A binder for this site on an actinomycete acyl carrier protein had to cover exposed hydrophobic side chains while accommodating the serines, charged groups and backbone polar atoms among them. Burying a greasy patch is favorable, but a polar group that loses its water needs a new partner. All structures and binding outcomes here were computed rather than measured.

Target sequence: MSSESSELDQLRAWVTSRAADLPPGGLTDDLPLLSGRHLTSLHIPELILLLERLRRRVIDVESLGAGDFRDVATIAARFLDTETEGAGT

Starting design, an 88-residue helical minibinder: SKRAILLARAQAKIFLQVAIEQFPAAKEAMFKGKKEFKKIIRKIGEEYEGLGGLSEEKQKNFFETVDKMADETYEEAKKANKEAEANN

This is the structural model for those sequences.
């Protein structure tokens, strides 16, 4: 859907603007963000707020762990795809 | 506010998970005692996670939260080690 594509593009842009030491080809959706030290825990609160804005719904932050932010593909699947789940609505 | 507190706790939890998973010194410090574990966790935050660049007030507030969570993480790791030893 175009809105999910736009939300994903906004996530990619946000990560690209914050991440350190991106490889020469730039950000890929499978680039390990935390374990690769491209982002740090300092980025997590701002990223959560971005995701809440993109998905238009709060995130249950007490359930979160580092694995939820492994890479862009994971973030999108756990926070953007779940919000838009709804077969045939 | 309650929301800011929850976000800070999420940040601290994720920081600790990353530190333990990525830094052998943090894993090793878990066998040296709680005081040494917390010392190494602070060093990692300051030197490798950019936390040392925060204002003194933000560092104090963050590391107070981290210290409490490090105590919990250390005790969970001690329980896991005791359970593994008891497995035999």
């Amino acid at each position: 859907m175009s809105s999910e594509s736009s939300e994903l593009d906004q996530l990619r842009a946000w990560v690209t603007s914050r991440a350190a030491d991106l490889p020469p080809g730039g950000l890929t959706d499978d680039l390990p963000l935390l374990s690769g030290r491209h982002l740090t825990s300092l980025h997590i609160p701002e990223l959560i707020l971005l995701l809440e804005r993109l998905r238009r719904r709060v995130i249950d932050v007490e359930s979160l762990g580092a694995g939820d932010f492994r890479d862009v593909a994971t973030i999108a699947a756990r926070f953007l795809d779940t919000e838009t789940e709804g077969a045939g609505t | 506010s309650k929301r800011a507190i929850l976000l800070a706790r999420a940040q601290a939890k994720i920081f600790l998970q990353v530190a333990i998973e990525q830094f052998p010194a943090a894993k090793e410090a878990m066998f040296k005692g709680k005081k040494e574990f917390k010392k190494i966790i602070r060093k990692i935050g300051e030197e490798y996670e950019g936390l040392g660049g925060l204002s003194e007030e933000k560092q104090k507030n963050f590391f107070e939260t981290v210290d409490k969570m490090a105590d919990e993480t250390y005790e969970e790791a001690k329980k896991a080690n005791k359970e593994a030893e008891a497995n035999n």

At the start, the binder's helix 1 lay across the site, while the end of helix 2 and the following loop met target T40, S41 and L42. In each round, a script applied substitutions to the parent, the best design up to that point.

In round 1, the binder was altered by R3P, E49W and L54F, and its predicted grip on the target loosened. Binder R3 had formed a salt bridge with target E52 and a hydrogen bond to the target I59 backbone, neither of which a proline side chain can make, although binder K2 took them over. Binder W49 lost the glutamate's contacts with target T40 and S41, while F54 stayed against target L42. The uncompensated loss at position 49 was a plausible cause.

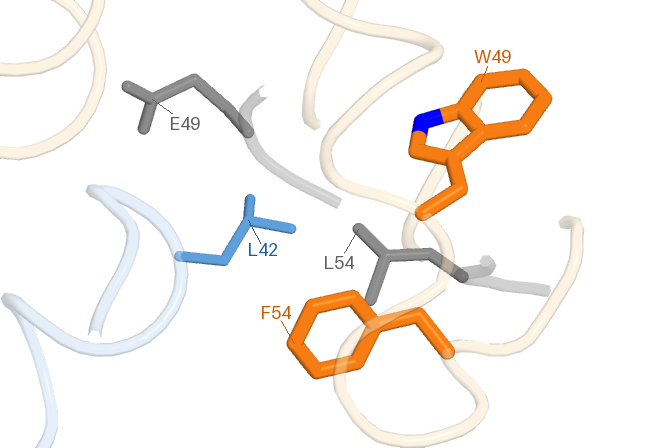
E49W and L54F near target L42, with the old binder laid onto the new pose; old side chains are gray, new ones orange and target residues blue. Only one of the repeated predictions is pictured each time, with dashes for its possible hydrogen bonds; the discussion ignores those that don't recur across predictions.

In round 2, binding was evaluated for R3K, L7H, F23I and L54E, which hurt it in the model. Binder K3 kept the salt bridge but not the backbone hydrogen bond, and H7 traded target P45 for V61. Binder I23 only grazed target R37, where the phenylalanine had rested, and E54 left target L42. Putting polar groups in place of leucines probably suited these hydrophobic surfaces poorly.

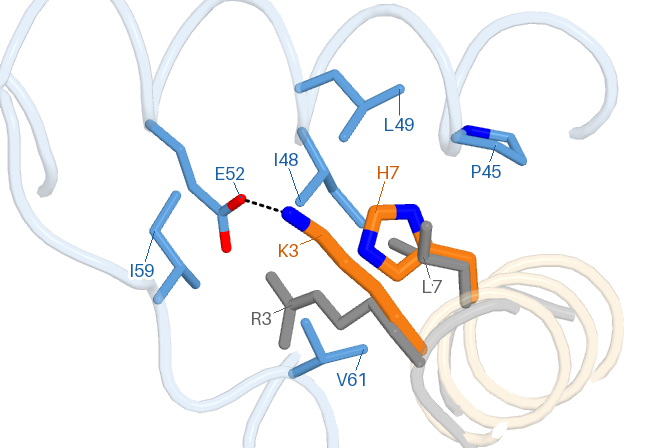
L7H and R3K with target P45, I48, L49, E52, I59 and V61.

Round 3 put L6K, D71E and E72K in the binder: likely a better binder than the parent, by prediction. Binder K6 lay against target V61 and E62, as the leucine had, and neither helix 3 position held a steady contact before or after. Lysine can offer its carbon chain to a valine and its charge to a nearby glutamate, but no salt bridge appeared, so the source of the gain was uncertain. This design became the parent.

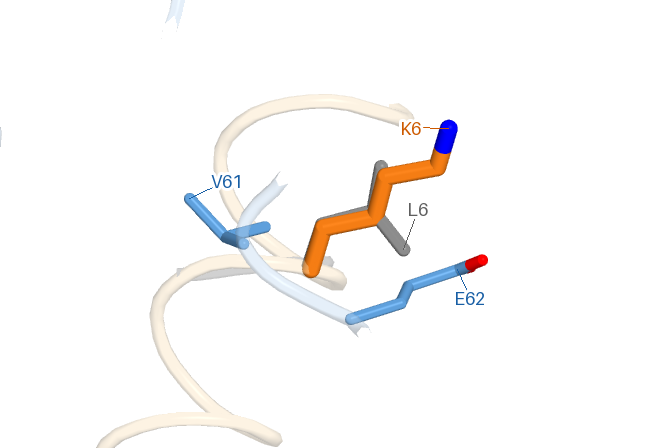
L6K beside target V61 and E62.

The round 4 set, K13E, R42D and A84L, underperformed the parent in the computation. Binder K13 had donated a hydrogen bond to the backbone of target L64, which a glutamate carboxylate cannot do. Binder positions 42 and 84 stayed off the interface. The pose shifted, and binder E49 lost contacts with target T40 and S41 as binder Q11 gained hydrogen bonds to that serine. Added negative charge near target E62 may also have been unfavorable.

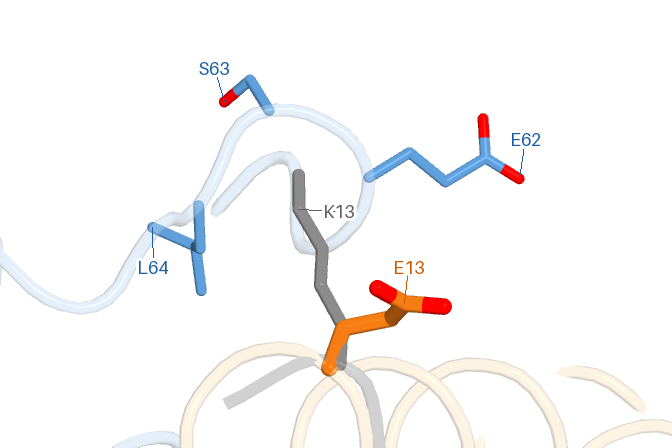
K13E with target E62, S63 and L64.

Round 5 brought K38E, K43S and L54A, and the modelled hold on the target was looser. Of these binder residues only L54 had a steady partner, target L42, which alanine was apparently too short to reach. New contacts from binder Q11 to target L42 and binder Y48 to target R37 did not seem to compensate.

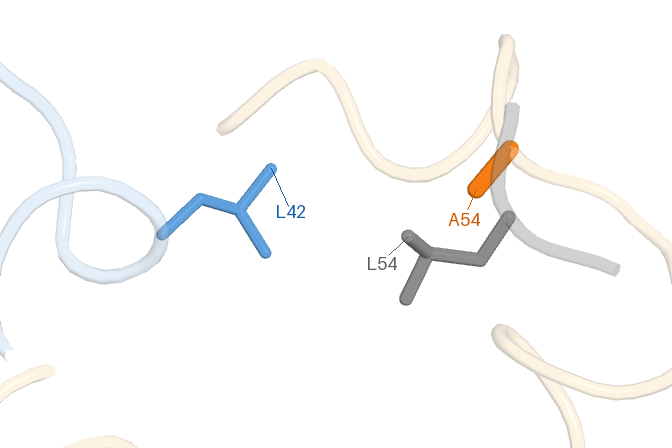
L54A beside target L42.

The round 6 variant, I14M, F23D and E49Q, gave a large loss of predicted affinity. Binder M14 kept the isoleucine's contacts with target I44, G65, A66 and F69 and added L64, so the trouble more likely lay elsewhere. Binder D23 left target R37 despite its complementary charge. Binder Q49 lost target T40 and the hydrogen bonds to target S41, suggesting that a neutral amide could not stand in for the carboxylate.

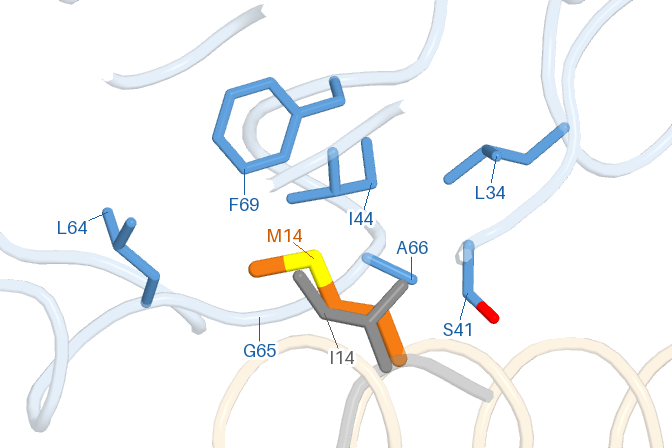
I14M among target I44, L64, G65, A66 and F69.

In round 7, the binder received K6L, G45A, Y48F and G50A, which loosened its computed grip. Binder L6 still met target V61 and E62, F48 settled against target R37, and E49 lost its packing against target T40. The alanines added no contacts, and may have strained a backbone suited to glycine. The return to leucine fitted a preference for lysine at position 6, though without isolating it.

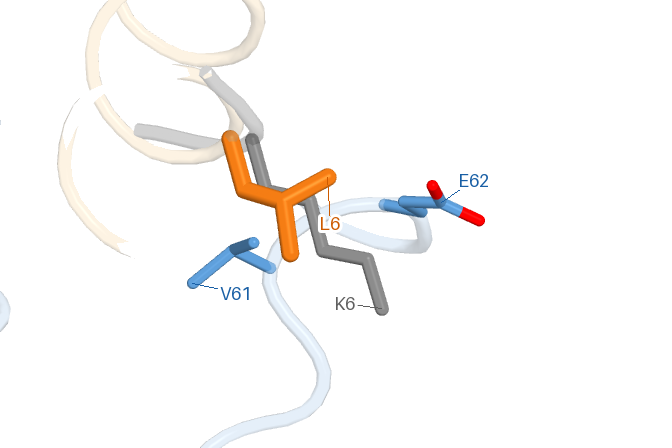
K6L beside target V61 and E62.

Round 8 evaluated K6S, Q17T, V18M and L51M, which hurt predicted binding. The short binder S6 scarcely reached target V61 and E62. Binder T17 still touched target A66 but lost the backbone hydrogen bond made by the longer glutamine. Binder M18 spread from target L34 to S35 and A66, and binder M51 stayed on target L42, so broader packing apparently did not repay the lost reach.

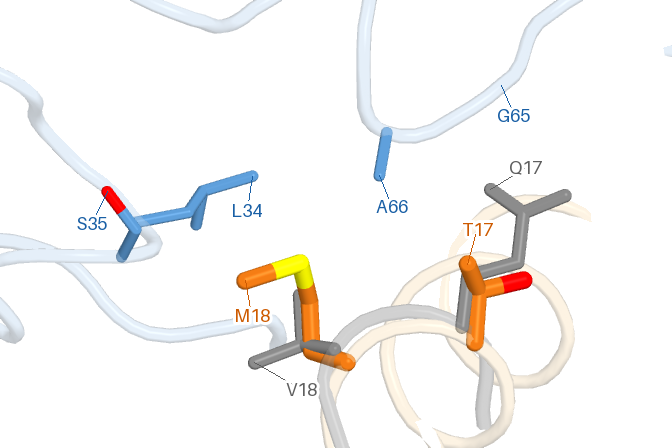
V18M and Q17T with target L34, S35, G65 and A66.

Round 9 placed A4V, E46K and F62L in the binder, and it was predicted to bind better than the parent. None of these positions contacted the target steadily before or after, so the effect was probably indirect, perhaps through the packing of the helices. Binder Q11 exchanged packing against target S41 for a hydrogen bond to its backbone, binder F15 met the same serine, and the binder Y48 backbone bonded to target R37. Binder K6 and V18 eased away from target V61 and L34, respectively. All three substitutions were carried forward.

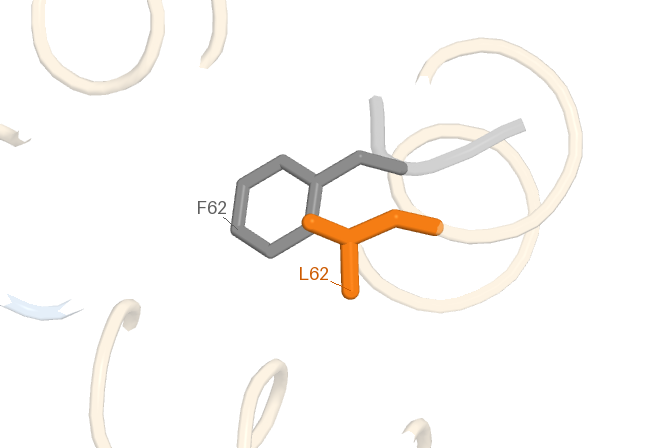
F62L, with no target residue close enough to be drawn.

The round 10 set, K13T, G50A and A70N, fell far below the parent in the model. Binder T13 only brushed target L64, presumably lacking the length for lysine's backbone hydrogen bond. Binder A50 stayed marginal and N70 had no steady contact, while R3 lost its bond to the target I59 backbone. As in round 4, losing the bond to target L64 accompanied a poorer result.

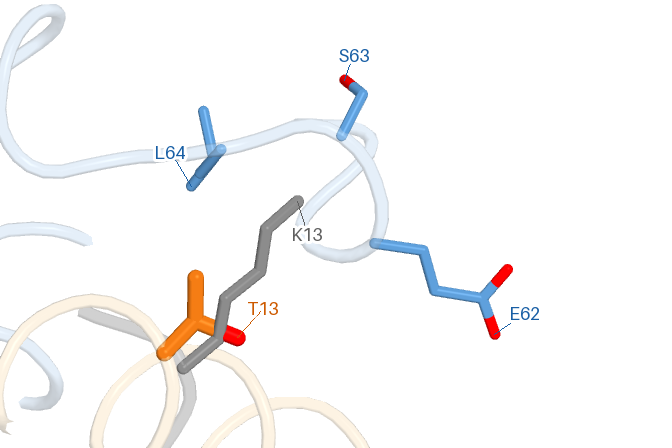
K13T with target E62, S63 and L64.

Round 11 introduced R3E, L7Y, E49N and L54K, and the expected hold was far looser. Binder E3 lost target E52 and I59, consistent with repulsion between like charges. Binder E49 had by then linked target R37, T40, S41 and L42 through a salt bridge, hydrogen bonds and packing, whereas asparagine merely rested on L42. Binder K54 lost that same target leucine. Binder Y7 kept target I48 and L49, reached V61 and hydrogen-bonded to E52, without rescuing the set.

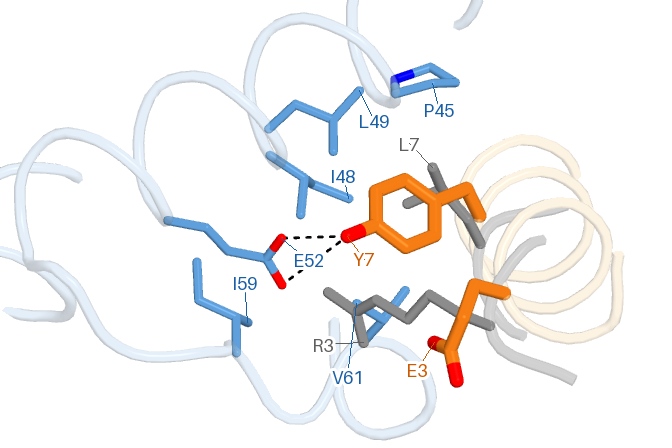
L7Y and R3E with target I48, L49, E52, I59 and V61.

The round 12 variant, I44K, A70N and N81H, showed a steep drop in predicted affinity. These binder positions had no steady target partners in either design, so direct contacts did not explain it. A charge in place of binder I44 may have disturbed the fold, and binder F15 and Y48 did lose contacts with target S41 and R37, respectively.

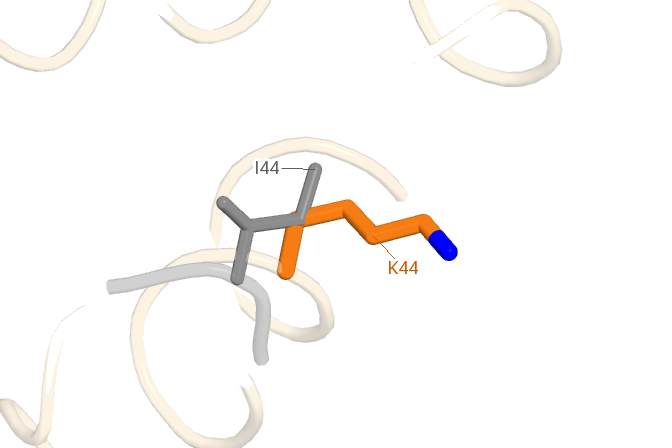
I44K, with no target residue near enough to show.

In round 13, the binder was altered by R3P, Q11R, I14V and E49K, and its predicted grip weakened greatly. The complex could not be modelled reliably, leaving the new contacts unknown. The replaced residues had spanned the site, from target E52 through P45 and F69 to R37. Proline can disrupt a helix, arginine is bulkier than glutamine, valine fills less space than isoleucine and lysine reversed a charge, so any of them could have contributed.

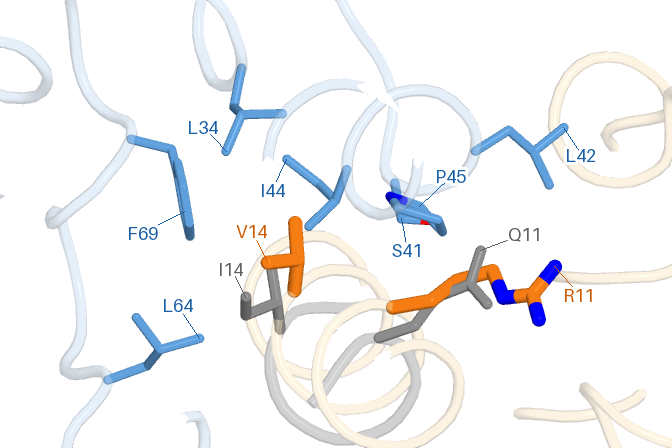
I14V and Q11R with target S41, I44, P45, L64 and F69.

Round 14 evaluated L54A, K68E, K72E and A84L, which hurt computed binding badly. As in round 5, binder A54 lost target L42. The helix 3 positions remained out of contact, but binder E49 lost its salt bridge to target R37. Turning lysines into glutamates may have added a penalty against a site bearing glutamates of its own.

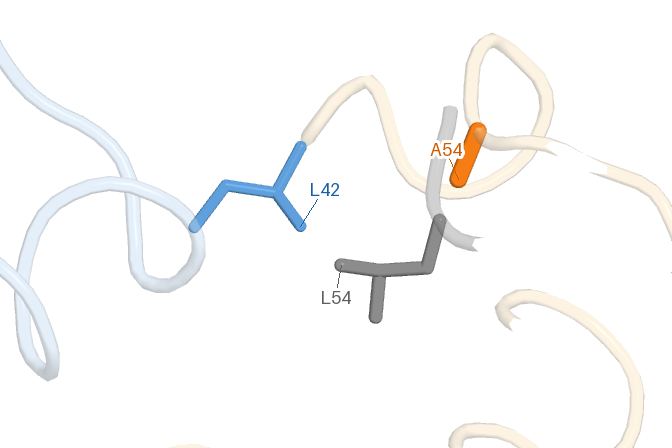
L54A near target L42.

Round 15 put A19L, A29L and K78E in the binder: by prediction, likely a much poorer binder than the parent. None of these positions engaged the target before or after, yet binder F23 and E49 both lost interactions with target R37. The larger leucines may have crowded the binder's interior and displaced its contact residues.

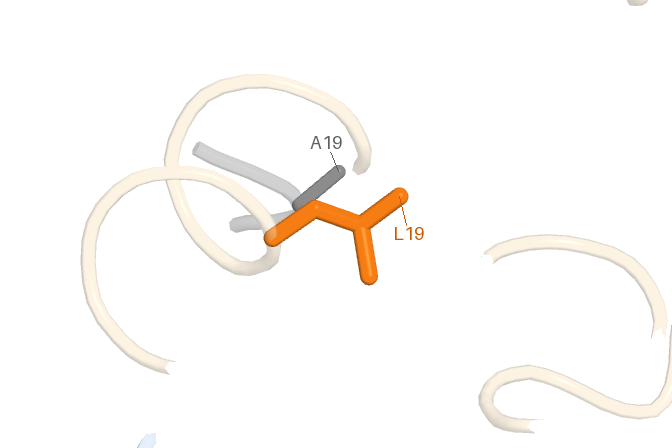
A19L, with no target residue within drawing range.

The round 16 set, F15Y, V18N and Q22L, underperformed the parent by a wide computed margin. Binder L22 stayed against target S35 but could not make glutamine's hydrogen bonds to target R37 and the L34 backbone. Binder Y15 only skimmed target S41, N18 remained as peripheral as the valine, and E49 lost its hydrogen bonds to target S41. Polarity seemed to have been removed where it had partners and added where it had none.

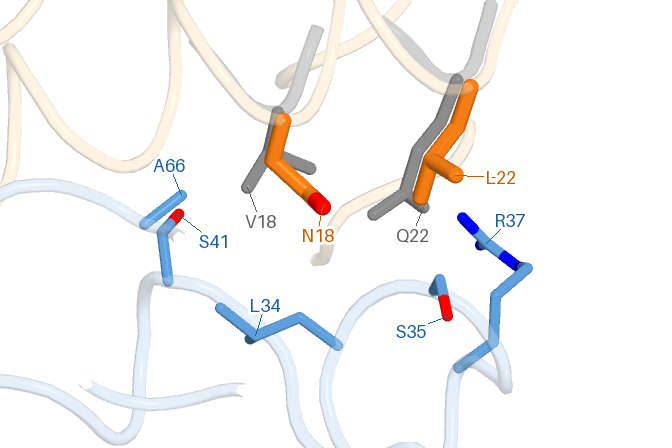
Q22L and V18N with target L34, S35, R37, S41 and A66.

Round 17 brought A25L, M30I, F37V and A70N, and the predicted hold was tighter. Binder N70 packed against target S41 and hydrogen-bonded to it, where alanine had made no steady contact. The other substituted positions stayed off the target. Binder I14 gained target L64, while binder F23, Y48 and E49 gave up their interactions with target R37. A70N had found no partner in the much poorer designs of rounds 10 and 12, so its role probably depended on the accompanying substitutions, perhaps through repacking of the binder. The whole set was kept.

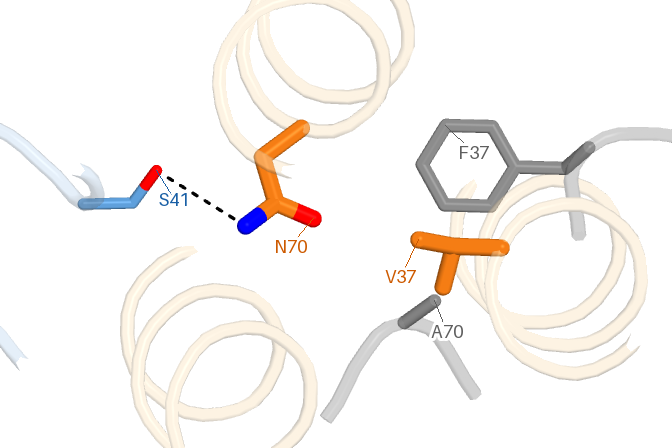
A70N and F37V with target S41, the old binder laid onto the new pose.

The round 17 design was the best overall, ranking far above the start with a confidently predicted interface. It carried A4V, L6K, A25L, M30I, F37V, E46K, F62L, A70N, D71E and E72K. Helix 3 now shared the interface with helix 1, and binder E49, L51 and L54 were no longer among the contacts.

Final sequence: SKRVIKLARAQAKIFLQVAIEQFPLAKEAIFKGKKEVKKIIRKIGKEYEGLGGLSEEKQKNLFETVDKMNEKTYEEAKKANKEAEANN

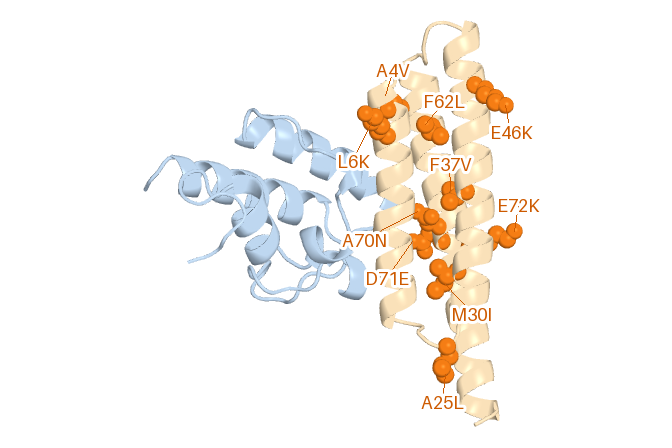
The final complex, with the target pale blue, the binder pale orange and side chains that differ from the start as orange spheres.

The predictions favored a binder helix 1 with hydrophobic anchors: L7 against target I48 and L49, and I14 against target I44, L64 and F69, supported by binder F15 and V18. Around these they favored long polar side chains, with binder R3 pairing with target E52, binder K6 lying along target V61 and E62, and binder K13, Q11, Q17 and Q22 reaching the target backbone. Since substitutions always came in sets, each single preference remained an inference.

Around target R37, S41 and L42, the better designs supplied carboxylates and hydrogen-bonding groups beside hydrophobic cover. Binder E49 and L54 did this in the earlier arrangement. In the final one, binder D67 and N70 bonded to target S41, binder E71 and Y74 met target R37, and binder F63 covered target P45. The predictions disfavored sets that shortened or reversed the charge of the long polar contacts, replaced L54 while it covered target L42, or removed the carboxylate near target S41 without supplying another. Positions away from the target were not safe to change freely either, as such sets moved predicted binding in both directions.